Engineer: The target is the bacterial sulfur carrier protein ThiS: MQIVLNGSETELADGITVLGLLESRDISAEAVVVELNREIVPADAFGETTLNDGDHLEVLRFVGGG

The starting nanobody, numbered sequentially along its chain, is: QVQLVESGGGLVQAGGSLTLSCVASGRTDSIDRLGWFRQAPGKEREFVAAIDFRDGTTNYADSVKGRFTISRDDAKNTVYLQMNSLKPEETAVYYCAALATEYDGGELKPKLYWGQGTQVTVSS

A model of the two together, with the target as the first chain:
Amino acid sequence: MQIVLNGSETELADGITVLGLLESRDISAEAVVVELNREIVPADAFGETTLNDGDHLEVLRFVGGG
Amino acid sequence: QVQLVESGGGLVQAGGSLTLSCVASGRTDSIDRLGWFRQAPGKEREFVAAIDFRDGTTNYADSVKGRFTISRDDAKNTVYLQMNSLKPEETAVYYCAALATEYDGGELKPKLYWGQGTQVTVSS
């Protein structure tokens, strides 16, 4: 399937979740804010949130920390 | 509601400097963090720098550390990105983004706001 990820068209496996995408890119779930179709996805929902063809996803290193 | 307006973009020679501004308006007391992202043609939008509105903690992408500085002027609800020693590969549209916490439907929810973007072109 194809989504727009961080403003760029990206091909992904069908049925992948937000958590699955983060793991495939070696991104810690605690290191990012995720916005799917203009709605923030809470971290505890990453594993149950399935991506669909045509979705718009922002995966942003925007959480703080020192 | 929060509105963000970027300015300060333009054409600069490699090695040069440029300062971007992001002016926040509306419900600015709800902003937890504000930062800069950039997108070059054909690439994913990437993180550049952010500042925490509660404690002033700053964070930078490794590629810009030591050259870029993010700062805040609380009196003006304005965040600045000072960019020094610019490289041609830093040509991109630079976006301001804010992470805020707001009431929506009687609940506190995180919200993400984006500016319109400002073009930065670094010529070799």
């Amino acid at each position: 399937m194809q989504i727009v990820l961080n403003g760029s068209e990206t091909e992904l496996a069908d049925g992948i979740t937000v958590l699955g995408l983060l793991e495939s890119r070696d991104i810690s779930a605690e290191a990012v804010v995720v916005e799917l179709n203009r709605e923030i996805v809470p971290a505890d929902a990453f594993g149950e949130t399935t991506l669909n063809d045509g979705d718009h996803l922002e995966v942003l290193r925007f959480v703080g920390g020192g | 509601q929060v509105q963000l307006v970027e300015s300060g973009g333009g054409l600069v020679q490699a090695g040069g400097s440029l300062t971007l501004s992001c002016v926040a308006s509306g419900r600015t007391d709800s902003i937890d963090r504000l930062g800069w992202f950039r997108q070059a043609p054909g690439k994913e939008r990437e993180f550049v720098a952010a500042i925490d509105f509660r404690d002033g903690t700053t964070n930078y992408a490794d590629s810009v550390k030591g050259r870029f500085t993010i700062s805040r002027d609380d009196a003006k609800n304005t965040v600045y990105l000072q960019m020094n020693s610019l490289k041609p590969e830093e040509t991109a549209v630079y976006y301001c983004a804010a992470l805020a916490t707001e009431y929506d439907g009687g609940e506190l929810k995180p919200k993400l706001y984006w500016g319109q973007g400002t073009q930065v072109t670094v010529s070799s």

Analyst: All structures here, and all verdicts on whether binding rises, falls or holds, are computed rather than measured.

Engineer: The first variant is A50W, in the binder's CDR2, where alanine rests against the target's Phe62. What happens?

Analyst: Predicted affinity increases, and Trp50 is carried forward. It keeps the Phe62 contact and reaches the target's Gly64, while the binder's Asn59 and the backbone of its Tyr60 gain hydrogen bonds to the target's Arg61. The broad indole ring probably covers a stretch of the target's tail that alanine cannot reach.

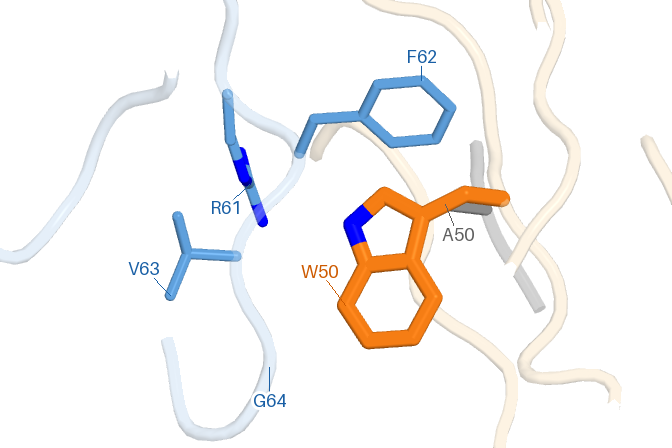
A50W beside target residues Arg61 to Gly64, with the old side chain gray, the new one orange and the target's residues blue. Only one of the repeated predictions is pictured each time, with dashes for its possible hydrogen bonds; some don't hold up in repeat predictions, and the text doesn't count them.

Engineer: Leu112 in CDR3 lies against the target's Glu35, Ile40, Leu60 and Phe62. What does L112H do?

Analyst: It causes a large decrease in predicted affinity, and no reliable binding arrangement emerges. A polar ring is probably a poor substitute for leucine on this mostly hydrophobic patch.

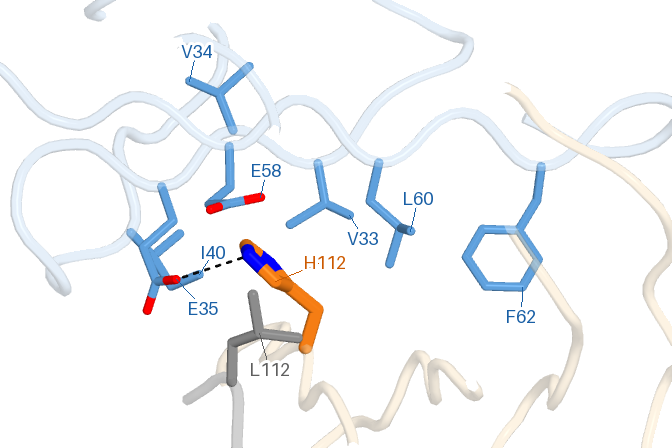
L112H near target residues including Glu35, Ile40, Leu60 and Phe62.

Engineer: How about L34W? That CDR1 leucine only grazes the target's Phe62.

Analyst: Predicted affinity decreases. Tryptophan makes just as little contact, while the binder's Tyr60 loses its hydrogen bond to the target's Arg61 and its Leu99 leaves the target's Val33. This position usually faces a nanobody's core, so the bulk may displace neighboring residues.

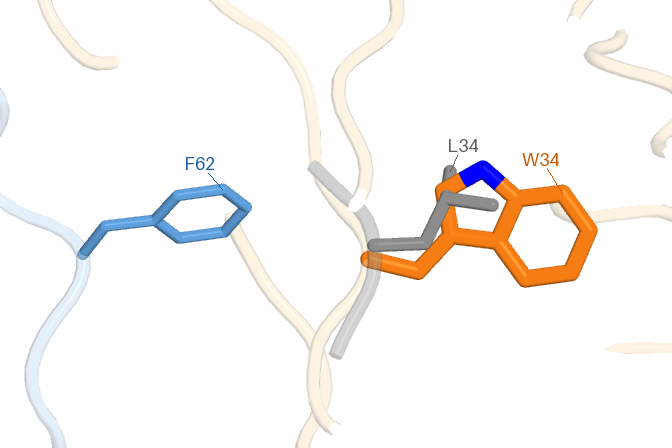
L34W with the target's Phe62.

Engineer: Ala98 in CDR3 also has only a glancing contact with the target's Phe62. How does A98M fare?

Analyst: Predicted affinity decreases sharply. Methionine finds no consistent contact with the target, and the hydrogen bond from the binder's Tyr60 to the target's Arg61 disappears. There may be little room for a long side chain at the base of this loop.

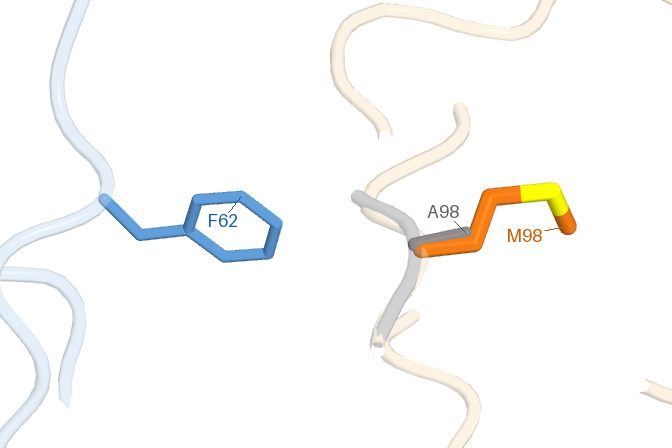
A98M with the target's Phe62.

Engineer: L112F puts an aromatic ring where the binder's leucine meets the target's Glu35, Ile40, Leu60 and Phe62. What is the result?

Analyst: A steep decrease in predicted affinity, with no dependable model of the complex. Taken with histidine, this suggests that hydrophobicity alone is insufficient: the site seems to suit leucine's branched shape better than a flat ring.

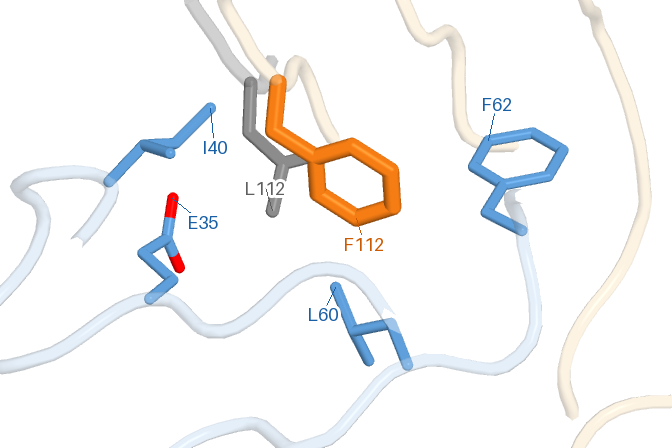
L112F beside the target's Glu35, Ile40, Leu60 and Phe62.

Engineer: Leu99 in CDR3 touches the target's Val33 and Phe62. What comes of L99Q?

Analyst: Predicted affinity decreases greatly, and the binder's placement becomes uncertain. Glutamine's amide needs hydrogen-bond partners, which those nonpolar side chains are unlikely to supply.

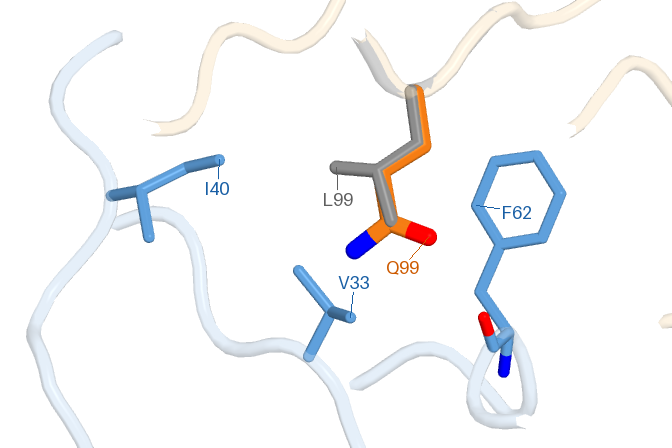
L99Q laid onto the earlier design's pose, with the target's Val33, Ile40 and Phe62.

Engineer: And G35S? The binder's Gly35, in CDR1, just brushes the target's Phe62.

Analyst: The decrease in predicted affinity is large. Serine actually makes fuller contact with Phe62, so the contacts alone don't explain it. Possibly glycine leaves a space for the ring that even a small side chain crowds.

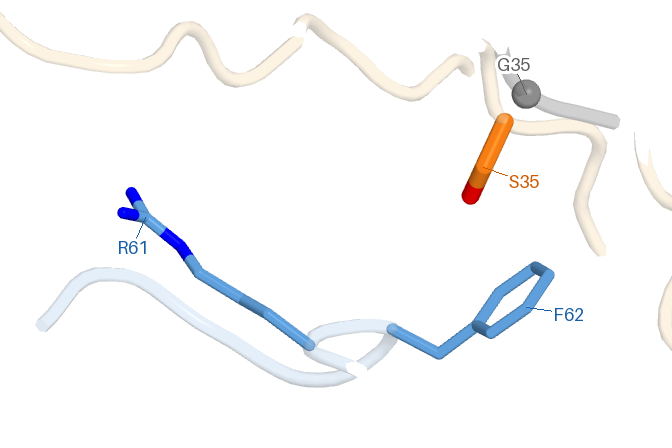
G35S beside the target's Arg61 and Phe62.

Engineer: L99D places a charge where the binder's leucine meets the target's Val33 and Phe62. How does that go?

Analyst: Predicted affinity decreases heavily, and the complex has no trustworthy pose. Shielding a carboxylate from water is costly, so aspartate, like glutamine, probably clashes with the nonpolar character of this site.

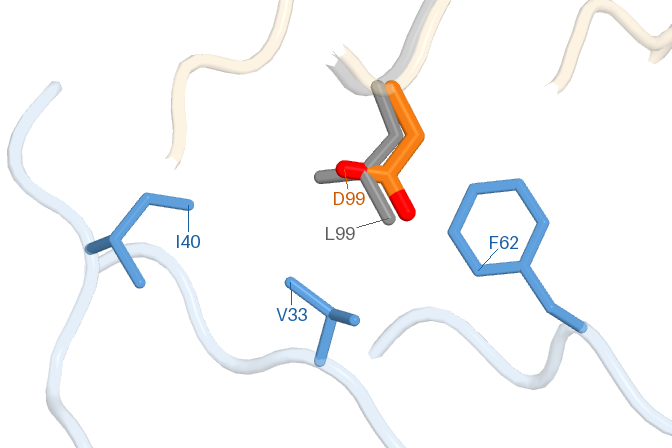
L99D near the target's Val33, Ile40 and Phe62.

Engineer: Arg33 in CDR1 leans on the target's Phe62 and hydrogen-bonds to its backbone. What about R33V?

Analyst: There is a decrease in predicted affinity. Valine touches the target's Phe62 and Gly64, and the binder's Trp50 picks up the target's Val63. However, a valine side chain cannot form that hydrogen bond, and the added packing apparently fails to compensate.

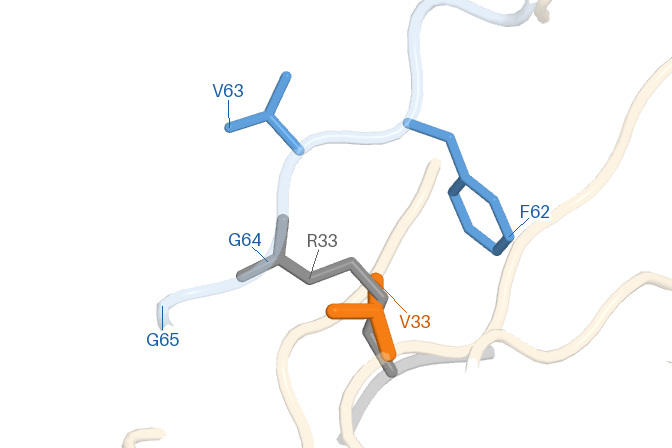
R33V alongside target residues Phe62 to Gly65.

Engineer: In the running best, Asn59 of CDR2 hydrogen-bonds to the target's Arg61. What does N59T give?

Analyst: It gives a large decrease in predicted affinity, leaving the docking unresolved. Threonine is also polar, but it is shorter and branches next to the backbone, so it may fit differently. Without a reliable pose, the cause stays unclear.

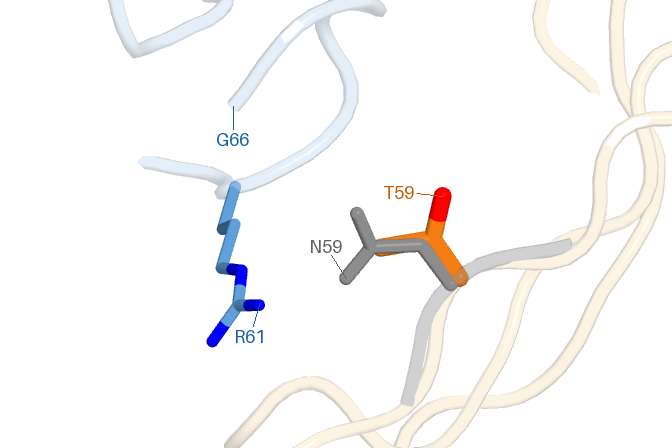
N59T laid onto the earlier design's pose, with the target's Arg61 and Gly66.

Engineer: With R33Y, tyrosine replaces the binder arginine that contacts the target's Phe62 and bonds to its backbone. What follows?

Analyst: Predicted affinity decreases steeply. Tyrosine has no stable hold on the target. The binder's Phe47 and Asn59 also lose the target's Arg61, and its Trp50 loses the target's Gly64. A rigid ring probably cannot follow arginine's path and unsettles the tail.

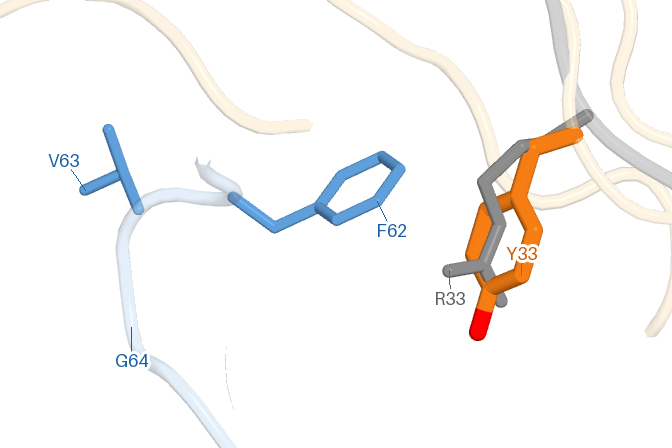
R33Y beside the target's Phe62, Val63 and Gly64.

Engineer: L99I swaps the binder leucine touching the target's Val33 and Phe62 for its isomer. What is the effect?

Analyst: Predicted affinity increases, so Ile99 joins Trp50 in the running best. Isoleucine keeps Phe62 but gives up Val33. Elsewhere, the binder's Arg33 gains the target's Gly64, Trp50 gains its Val63, and the binder's Lys111 forms a salt bridge with its Glu39. The binder's Asn59 loses its bond to Arg61, so that bond appears dispensable here. Unlike glutamine or aspartate, isoleucine keeps the site nonpolar, and its different branching may let the partners settle together better.

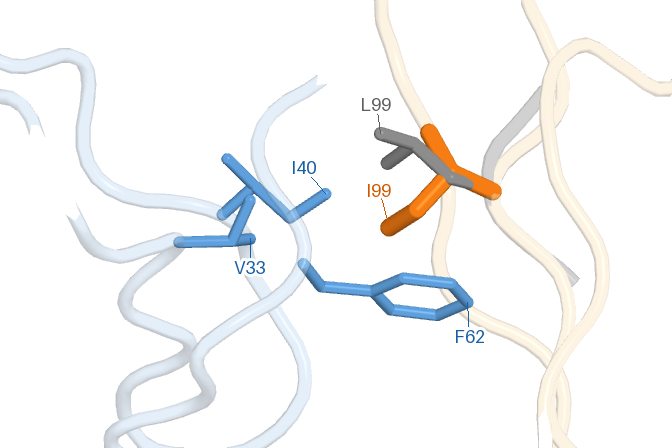
L99I near the target's Val33, Ile40 and Phe62.

Engineer: The binder's Trp50 now spans the target's Phe62, Val63 and Gly64. What happens with W50A?

Analyst: A large decrease in predicted affinity follows. Alanine retains only Phe62, which supports the idea that tryptophan contributes by covering more of the tail, with Ile99 present too.

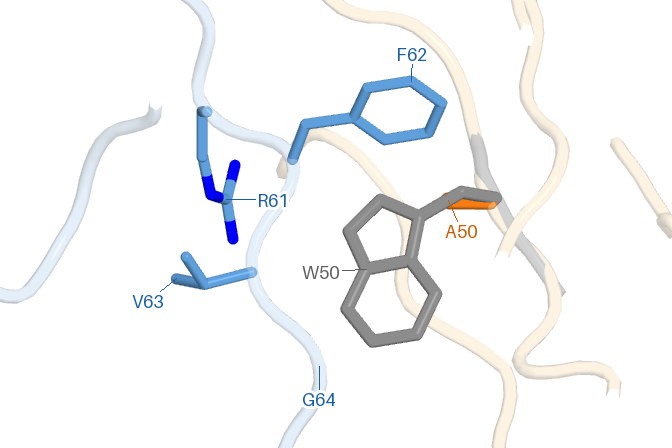
W50A beside target residues Arg61 to Gly64.

Engineer: Asp52 in CDR2 makes faint contact with the target's Gly65. How does D52T turn out?

Analyst: Predicted affinity decreases greatly, and no convincing pose remains. So slight a contact doesn't account for that. Aspartate might help shape CDR2 or position the binder's nearby Arg33, but this is conjecture.

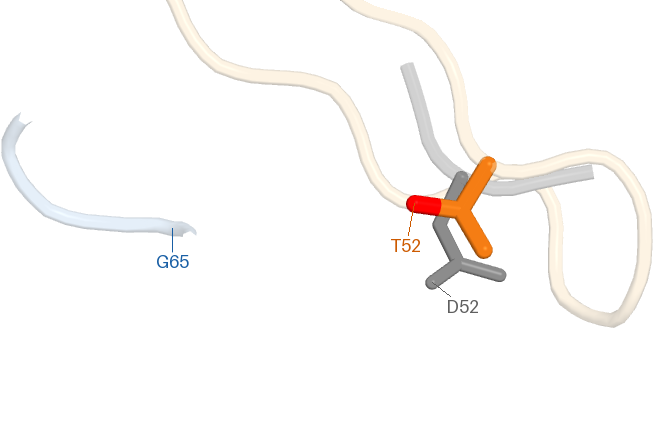
D52T with the target's Gly65.

Engineer: Pro110 in CDR3 sits against the target's Ile40. What about P110Y?

Analyst: The variant shows a sharp decrease in predicted affinity and cannot be placed on the target with confidence. Proline restrains the backbone and offers a compact nonpolar surface. Tyrosine may both loosen the loop and crowd Ile40.

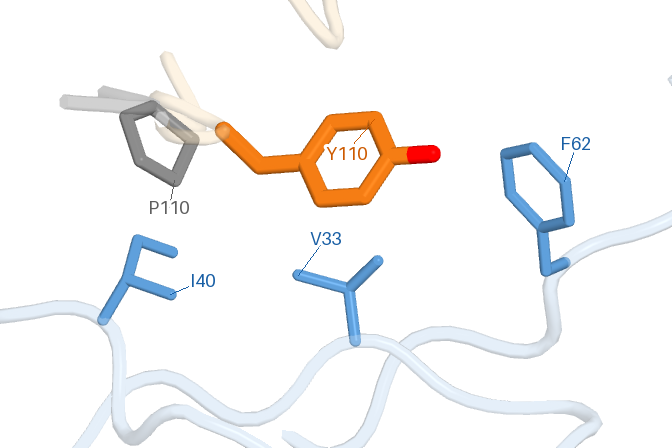
P110Y near the target's Val33, Ile40 and Phe62.

Engineer: A98H changes the CDR3 alanine that lightly touches the target's Phe62. What does it do?

Analyst: Predicted affinity decreases by a wide margin. The binder adopts a different pose, and histidine makes no persistent target contact. Since methionine also fares badly, size seems a likelier problem than polarity.

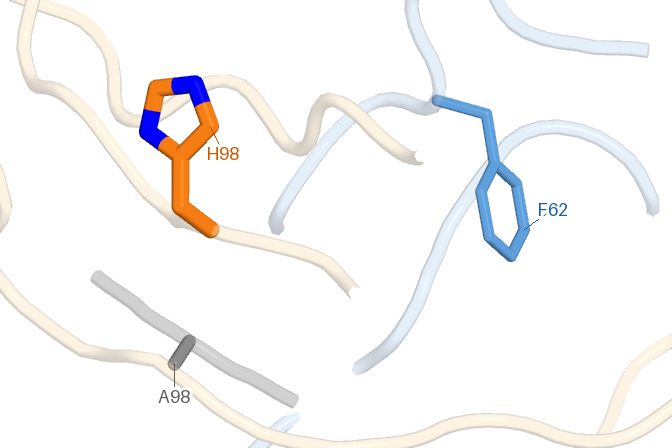
A98H with the target's Phe62.

Engineer: The binder's Arg33 now touches the target's Phe62, Val63 and Gly64, keeping its backbone hydrogen bond. How does R33F compare?

Analyst: It brings a large decrease in predicted affinity. Phenylalanine does not engage the target consistently. The binder's Ile99 gains the target's Val33, but its Ala97 and Leu112 lose Phe62, and its Tyr60 loses the bond to Arg61. Valine, tyrosine and phenylalanine all forfeit arginine's hydrogen bond, and the rings seem to disrupt the surroundings as well.

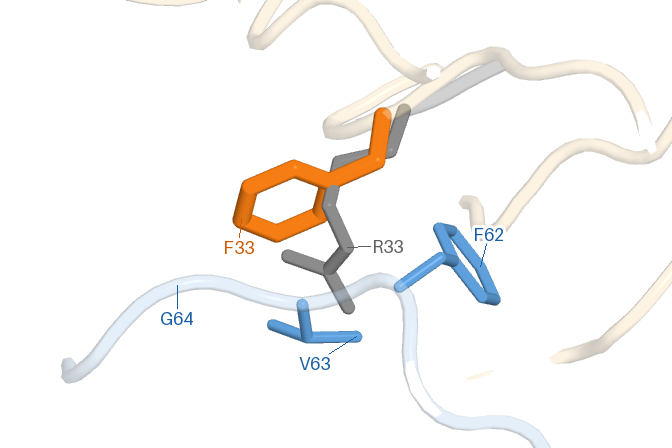
R33F beside the target's Phe62, Val63 and Gly64.

Engineer: Which design is best overall?

Analyst: The one carrying A50W+L99I. Its predicted affinity shows a large increase over the start, although the modelled interface is only moderately certain. Its sequence is: QVQLVESGGGLVQAGGSLTLSCVASGRTDSIDRLGWFRQAPGKEREFVAWIDFRDGTTNYADSVKGRFTISRDDAKNTVYLQMNSLKPEETAVYYCAAIATEYDGGELKPKLYWGQGTQVTVSS

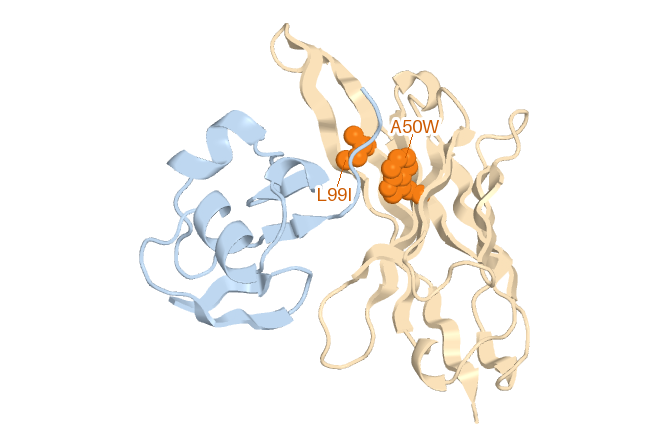
The whole final complex, with the target pale blue, the binder pale orange and the side chains that differ from the start as orange spheres.

Engineer: What does this target want from a binder?

Analyst: The predictions favor a close, largely nonpolar fit around the target's Phe62, provided by the binder's Arg33, Phe37, Trp50, Ala97, Ile99 and Leu112. They favor a broad aromatic side chain at binder position 50 to cover the tail, and arginine at 33 to bond to the tail's backbone. Branched aliphatic residues suit 99 and 112, with isoleucine preferred at 99 and leucine at 112. Pro110 supplies a compact contact with the target's Ile40.

Polar contacts surround this center, though their individual worth is untested. The binder's Gln39 bonds to the target's Gly7 and its Tyr60 to Arg61. The binder's Glu44, Arg45 and Lys111 form salt bridges with the target's Arg25, Glu58 and Glu39, respectively.

In the binder, the predictions argue against rings at 33 and 112, polar or charged side chains at 99, and added bulk at 34, 35, 98 and 110. They also favor keeping Asp52 and Asn59 over threonine. Against this target, a residue with little direct contact is not necessarily free to change.